The starting design was a helical minibinder of 84 residues, modelled with its first and third helices lying against a bacterial protein adenylyltransferase.

Target sequence: MESLFEKLSQEQHLRGLNQDAFAHRGAEILGTLNARTPIREGNGRTQREFVRALAHKNGYWADWSKVSREELYKASDVSFMRGENTLFEELLKTAIEPIS

Starting binder sequence: MSDFFDYVSKEALAAFAELFVDYLRERERGEFSEKYQDFKKLIELYLKYKDEYPDPEIRARISILAEMFLYKMRIDEEERRRRQ

Predicted starting complex, target first:
Amino acid sequence: MESLFEKLSQEQHLRGLNQDAFAHRGAEILGTLNARTPIREGNGRTQREFVRALAHKNGYWADWSKVSREELYKASDVSFMRGENTLFEELLKTAIEPIS
Amino acid sequence: MSDFFDYVSKEALAAFAELFVDYLRERERGEFSEKYQDFKKLIELYLKYKDEYPDPEIRARISILAEMFLYKMRIDEEERRRRQ
């Protein structure tokens, strides 16, 4: 449990990552949260809002309206069943933009 | 002590989740409310005694939400202190 948040603290809350690196690490966070409280079970809003808040502190806007529910469920299913977060990563790349 | 957790319900869990989202949105706008310090103490108390809670699914959902909430509060406090 604490290993996710311990890792975040050890990585300085993802500070200093460029956009692609942030999307990669954010996808790992979503994958870990999804494995413990699956998005299909109504937990997705708090998980997305947490990632949005982390992105904002690191200089990125995350606009989840660019991502459909179906895309999120597919990414969640692949992450849960295969342990691969590449679809979450693609969704984050779509959703985030640098704060100008 | 077992009575301590009897009042936790699905409605309380949903309200706690909404409180977390409200907190995140206030911080995004640069707003700071002292009411969350009282909730921080409640969250810390829950995590201290969570193993006494009988429903493992509810326990897991509350625990993750509690830890996200405490984590975010901690880094927000560190940021505020650095700006002073």

All structures and binding outcomes described here were computed predictions, and none came from an experiment.

Binder helix 3 laid I64, M68 and Y71 across a largely nonpolar target surface that included F5, L33 and F50. Helix 1 set F20, V21 and L24 along the target helix spanning R45 to A53. Around them, binder R25 formed a salt bridge with target E49, binder E28 with target R52, and binder D76 and E79 with target K57. Each round mutated the best design so far, called the template.

Round 1 made Y71E, replacing a tyrosine that rested against target F5, L8, H13 and F50 and hydrogen-bonded to H13. The variant ranked far lower and could not be placed reliably on the target. Glutamate probably both removed the ring's packing and put a charge among nonpolar side chains.

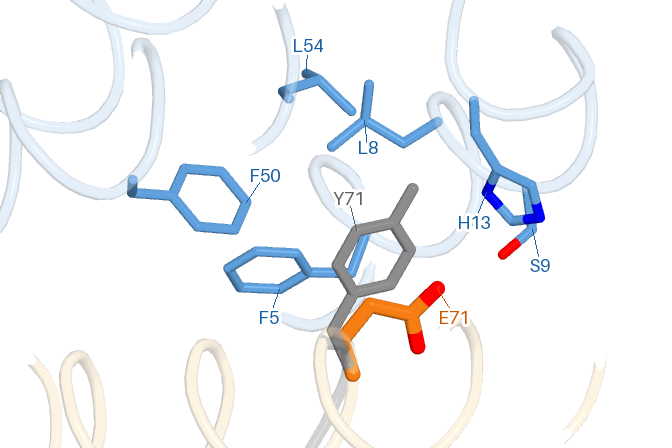
Y71E on the template's pose near target F5, L8, H13 and F50, with the old side chain gray, the new one orange and target residues blue. Each close-up shows one of several predicted models, with close polar atoms joined by dashes; a bond that most other predictions lack is treated as absent in the text.

Round 2 combined A17V, V21A and I64L. Binder A17 had grazed target T46, V21 had touched R45 and E49, and I64 had met M1, R36 and T37. Together the mutations were predicted to weaken binding. No dependable pose emerged, and their separate effects could not be read from this round.

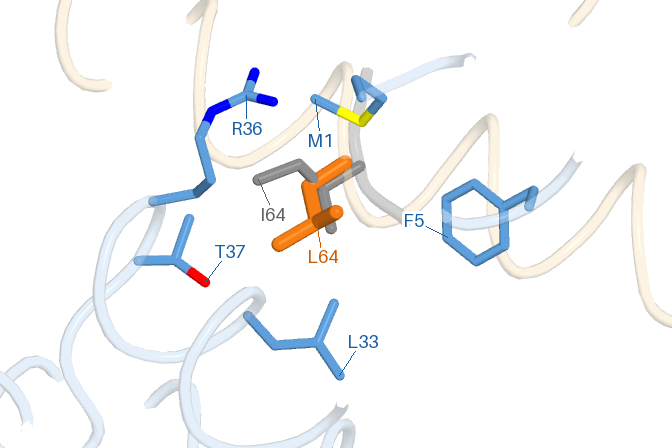
I64L beside target M1, F5, L33, R36 and T37.

In round 3, R25S, D76N and E79A changed the binder's salt-bridge partner for target E49 and both partners for target K57. This design ranked far lower, with its placement uncertain. Neutralizing all three likely cost electrostatic attraction on both helices.

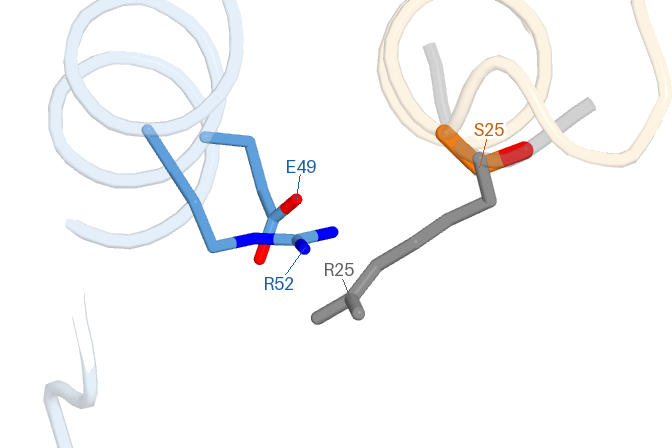
R25S with target E49 and R52.

Round 4 introduced R25Y, M68D and Y71S. Binder R25 had paired with target E49, M68 had nestled against F5, L33 and F50, and Y71 had covered the adjoining patch. Predicted binding weakened sharply, and no clear pose remained. A buried aspartate, a missing ring or the lost salt bridge could each have contributed.

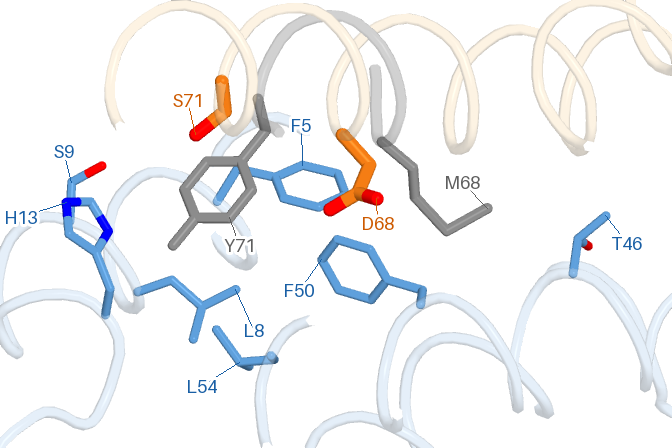
Y71S and M68D on the template's pose, near target F5, L8, H13 and F50.

Round 5 placed aromatics along helix 1 with V21Y, R25Y and E28F. The original residues had contacted target R45, E49, R52 and H56. The variant fell far below the template and had no trustworthy pose. Bulky rings were plausibly poor substitutes for complementary charges on this polar stretch.

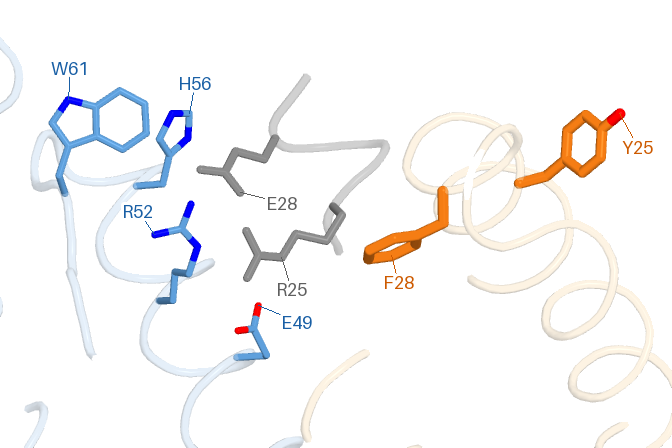
E28F and R25Y on the template's pose, near target E49, R52, H56 and W61.

Round 6 tried V21G, M68Q and E79D, at positions that had touched target R45 and E49, the nonpolar patch, and K57, respectively. It ranked far lower, and the complex was not confidently modelled. Glycine may have loosened helix 1, and glutamine may have been too polar for the patch, but no mutation was isolated.

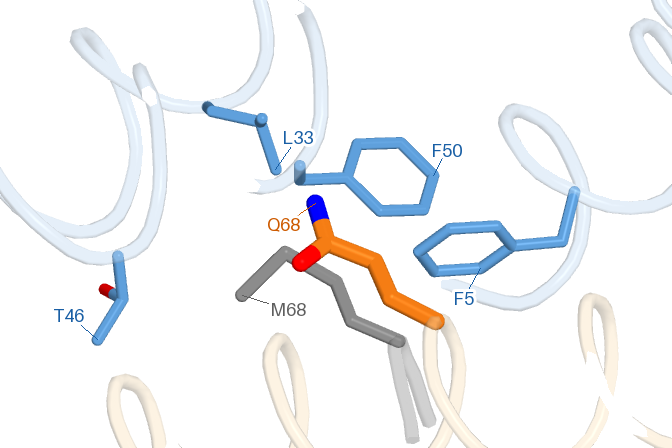
M68Q on the template's pose, among target F5, L33, T46 and F50.

Round 7 made R74F, at an arginine that only brushed target S9. The mutation was predicted to weaken binding greatly, leaving no reliable pose. So slight an original contact did not explain so large a loss.

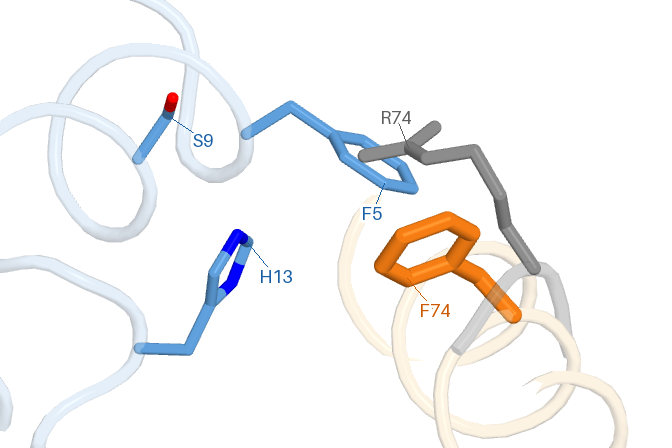
R74F near target F5, S9 and H13.

Round 8 tested I64L alone, where isoleucine had lain against target M1, R36 and T37. The design ranked far higher and became the template. Leucine kept R36 and T37 but exchanged M1 for F5 and L33, while binder E28 gained contact with target W61. Leucine branches farther from the backbone than isoleucine, which probably let it reach the nonpolar patch, and it also suits helices better. In hindsight, the loss in round 2 pointed to A17V, V21A or both.

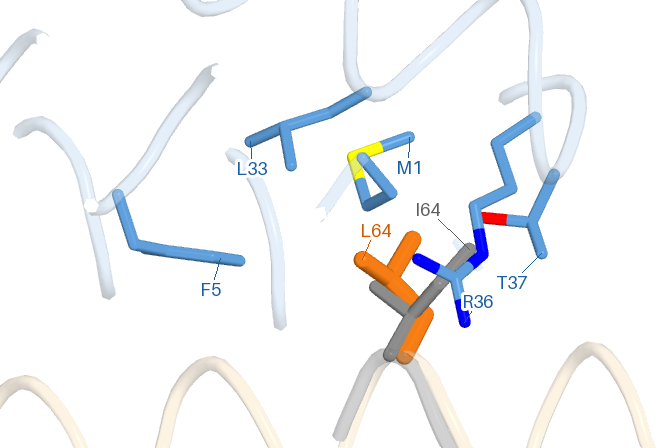
I64L among target M1, F5, L33, R36 and T37.

In round 9, A17R lengthened a side chain that had scarcely reached target T46. It ranked far below the new template. The arginine hydrogen-bonded to target N43 and leaned on T46, while binder E28 lost target W61. Added contacts need not help: the larger residue may have shifted helix 1.

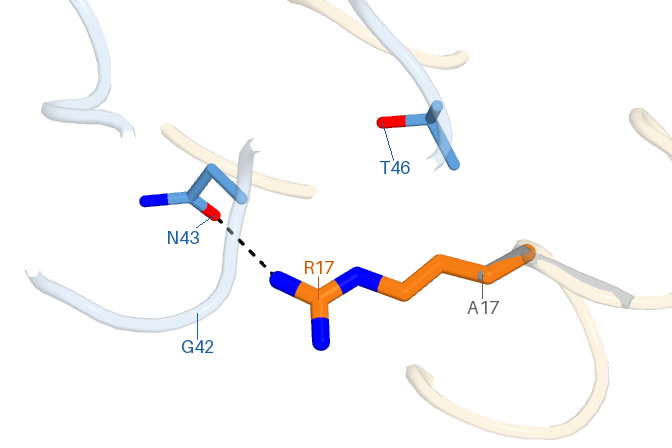
A17R beside target G42, N43 and T46.

Round 10 brought together V21A, L24V and E34P. Binder V21 and L24 had covered target R45, E49 and A53, whereas E34, in helix 2, had no lasting contact. Binding was predicted to be much weaker. Position 21 lost target R45, binder E28 lost W61, and binder E67 lost a salt bridge to R36, although M68 gained target T46. Looser packing or a proline-distorted helix could have been responsible.

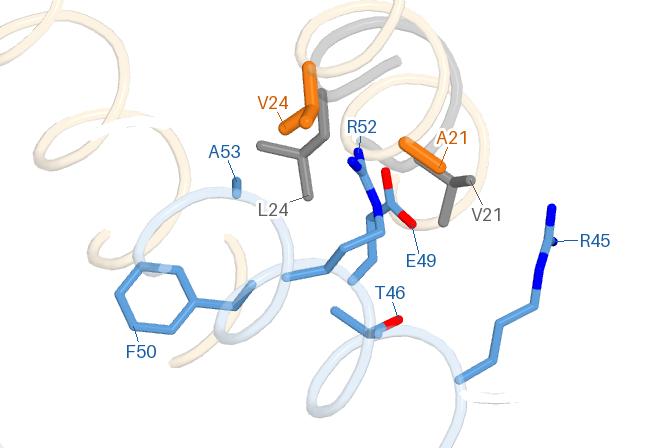
L24V and V21A facing target R45, E49, F50 and A53.

Round 11 made A17Q, E28I and E57R. Binder A17 had skimmed target T46, E28 had paired with R52 and touched H56 and W61, and E57 had sat near the similarly charged E41. The result ranked far lower. Q17 hydrogen-bonded to target N43 and R57 grazed E41, but I28 made no stable contact. Losing the glutamate at 28 or enlarging position 17 probably outweighed the packing gained elsewhere.

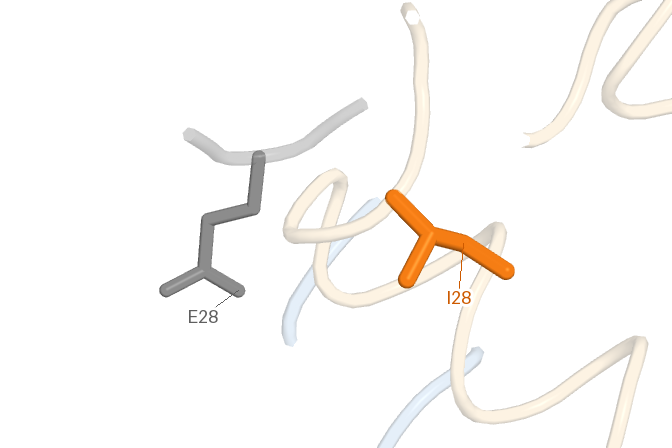
E28I with the template laid onto the new pose, and no target residue near enough to draw.

Round 12 made M68K, at the methionine lying against target F5, L33 and F50. Predicted binding dropped steeply, with no credible pose. Lysine is similarly long and flexible, so its charge was the likely problem, consistent with the aspartate and glutamine variants.

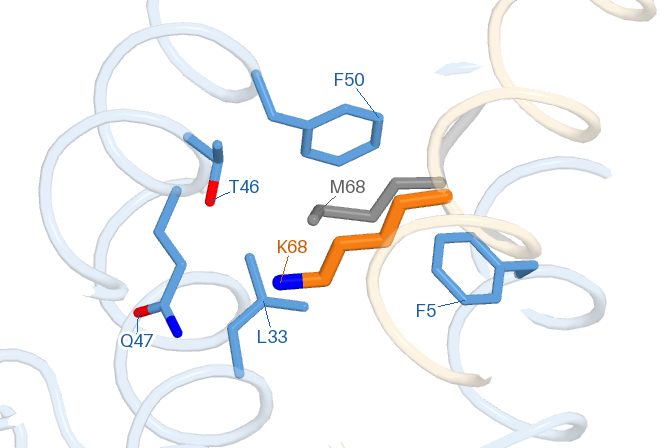
M68K on the template's pose, near target F5, L33, T46 and F50.

Round 13 combined F20N, E28W and Y71M. Binder F20 had pressed on target T46 and F50, E28 had bridged to R52, and Y71 had spanned F5, L8, H13 and F50. The design ranked far lower and lacked a convincing placement. Removing both rings from around target F50 may have hollowed the interface, though the change at 28 could also have mattered.

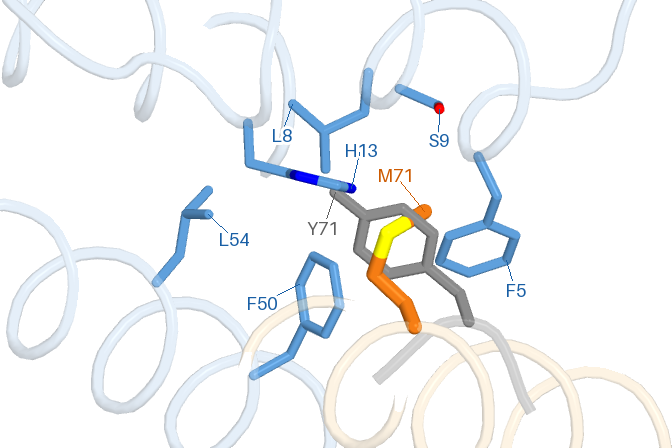
Y71M near target F5, L8, H13 and F50.

Round 14 introduced E57R, R74K and E79D. In the template, binder E57 lay near target E41, R74 hydrogen-bonded to S9, and E79 paired with K57. The set was predicted to strengthen binding and became the template. Binder D79 now bridged to both target R15 and K57, while R57 only brushed E41 and K74 only brushed S9. Binder R61 also gained target T37, and K72 gained A53. Relieved repulsion and the added salt bridge were plausible causes, but no single mutation could be credited.

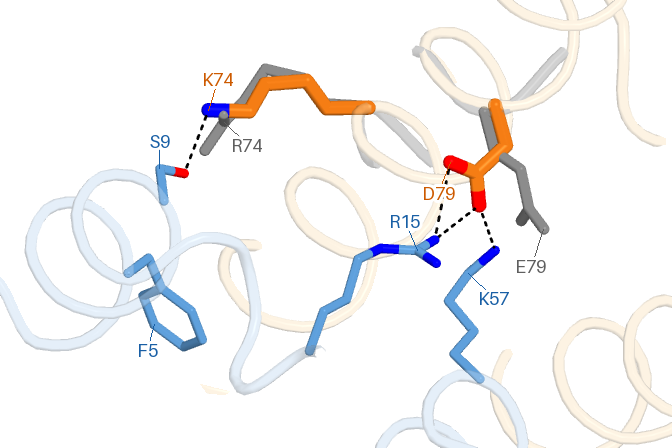
E79D and R74K with target F5, S9, R15 and K57.

Round 15 tried A17R, L24V and R61Q. Binder A17 had lightly touched target T46, L24 had met E49 and A53, and R61 had contacted T37 and hydrogen-bonded to N43. The variant ranked lower. R17 hydrogen-bonded to target N43 and the backbone of E41 and G42, and Q61 to E41 and N43. However, V24 hardly reached the target, and binder E28 lost H56 and W61. The new hydrogen bonds apparently did not repay the looser packing farther along helix 1.

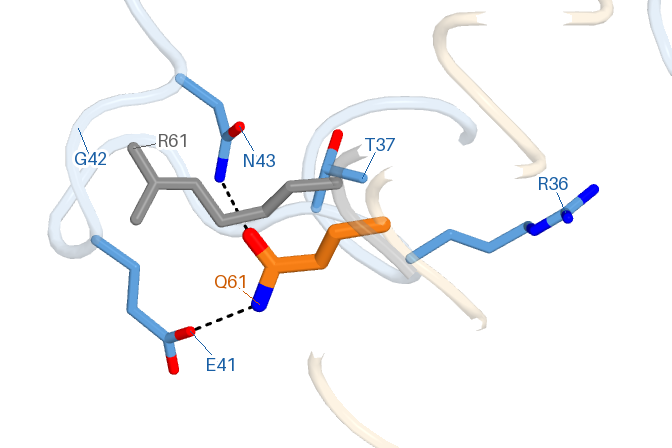
R61Q beside target R36, T37, E41, G42 and N43.

Round 16 made A17R, E26N and E28I. Binder A17 had sat at the edge of target T46, E26 had no regular partner, and E28 had engaged R52, H56 and W61. These mutations were predicted to weaken binding greatly. R17 only grazed target N43 and T46, neither N26 nor I28 held a contact, and binder F20 lost target F50 as L24 gained it. As in round 11, the lost salt bridge and a shifted helix 1 were plausible causes.

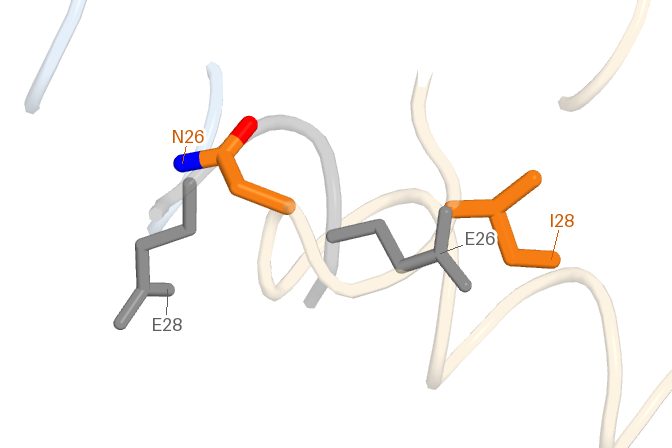
E28I and E26N with the template laid onto the new pose, and no target residue within drawing range.

The best design was the template from round 14, carrying E57R, I64L, R74K and E79D. It ranked far higher than the start, and its interface was predicted with confidence.

Final binder sequence: MSDFFDYVSKEALAAFAELFVDYLRERERGEFSEKYQDFKKLIELYLKYKDEYPDPRIRARISLLAEMFLYKMKIDEEDRRRRQ

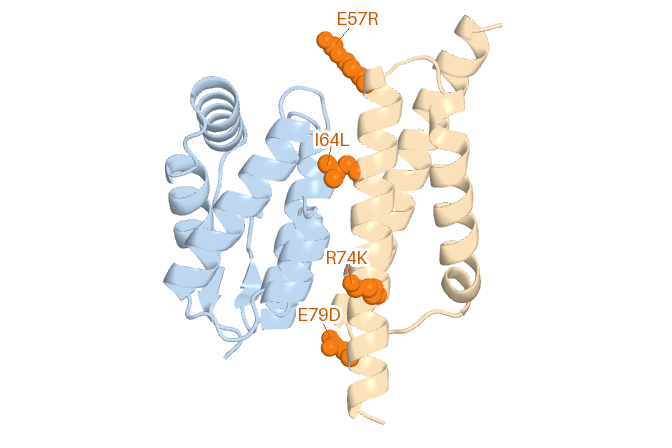
The final complex, with the target pale blue, the binder pale orange and the mutated side chains as orange spheres.

Overall, the predictions favored a hydrophobic center over target F5, L33 and F50: leucine at binder position 64, methionine at 68, tyrosine at 71 with its hydrogen bond to target H13, and, less directly tested, phenylalanine at 20. Along helix 1, they favored keeping alanine at 17, with V21 and L24 large enough to reach the target helix.

Around that center they favored complementary charges, although this evidence came from combined mutations and modelled contacts. Acidic binder residues at 18, 28 and 67 met target R45, R52 and R36, respectively, binder R25 met target E49, and D76 and D79 met target K57, with D79 also reaching R15. The changes to avoid were charge at 68 or 71, phenylalanine at 74, extra bulk at 17, and combinations that stripped away salt bridges or shortened the packing side chains of helix 1.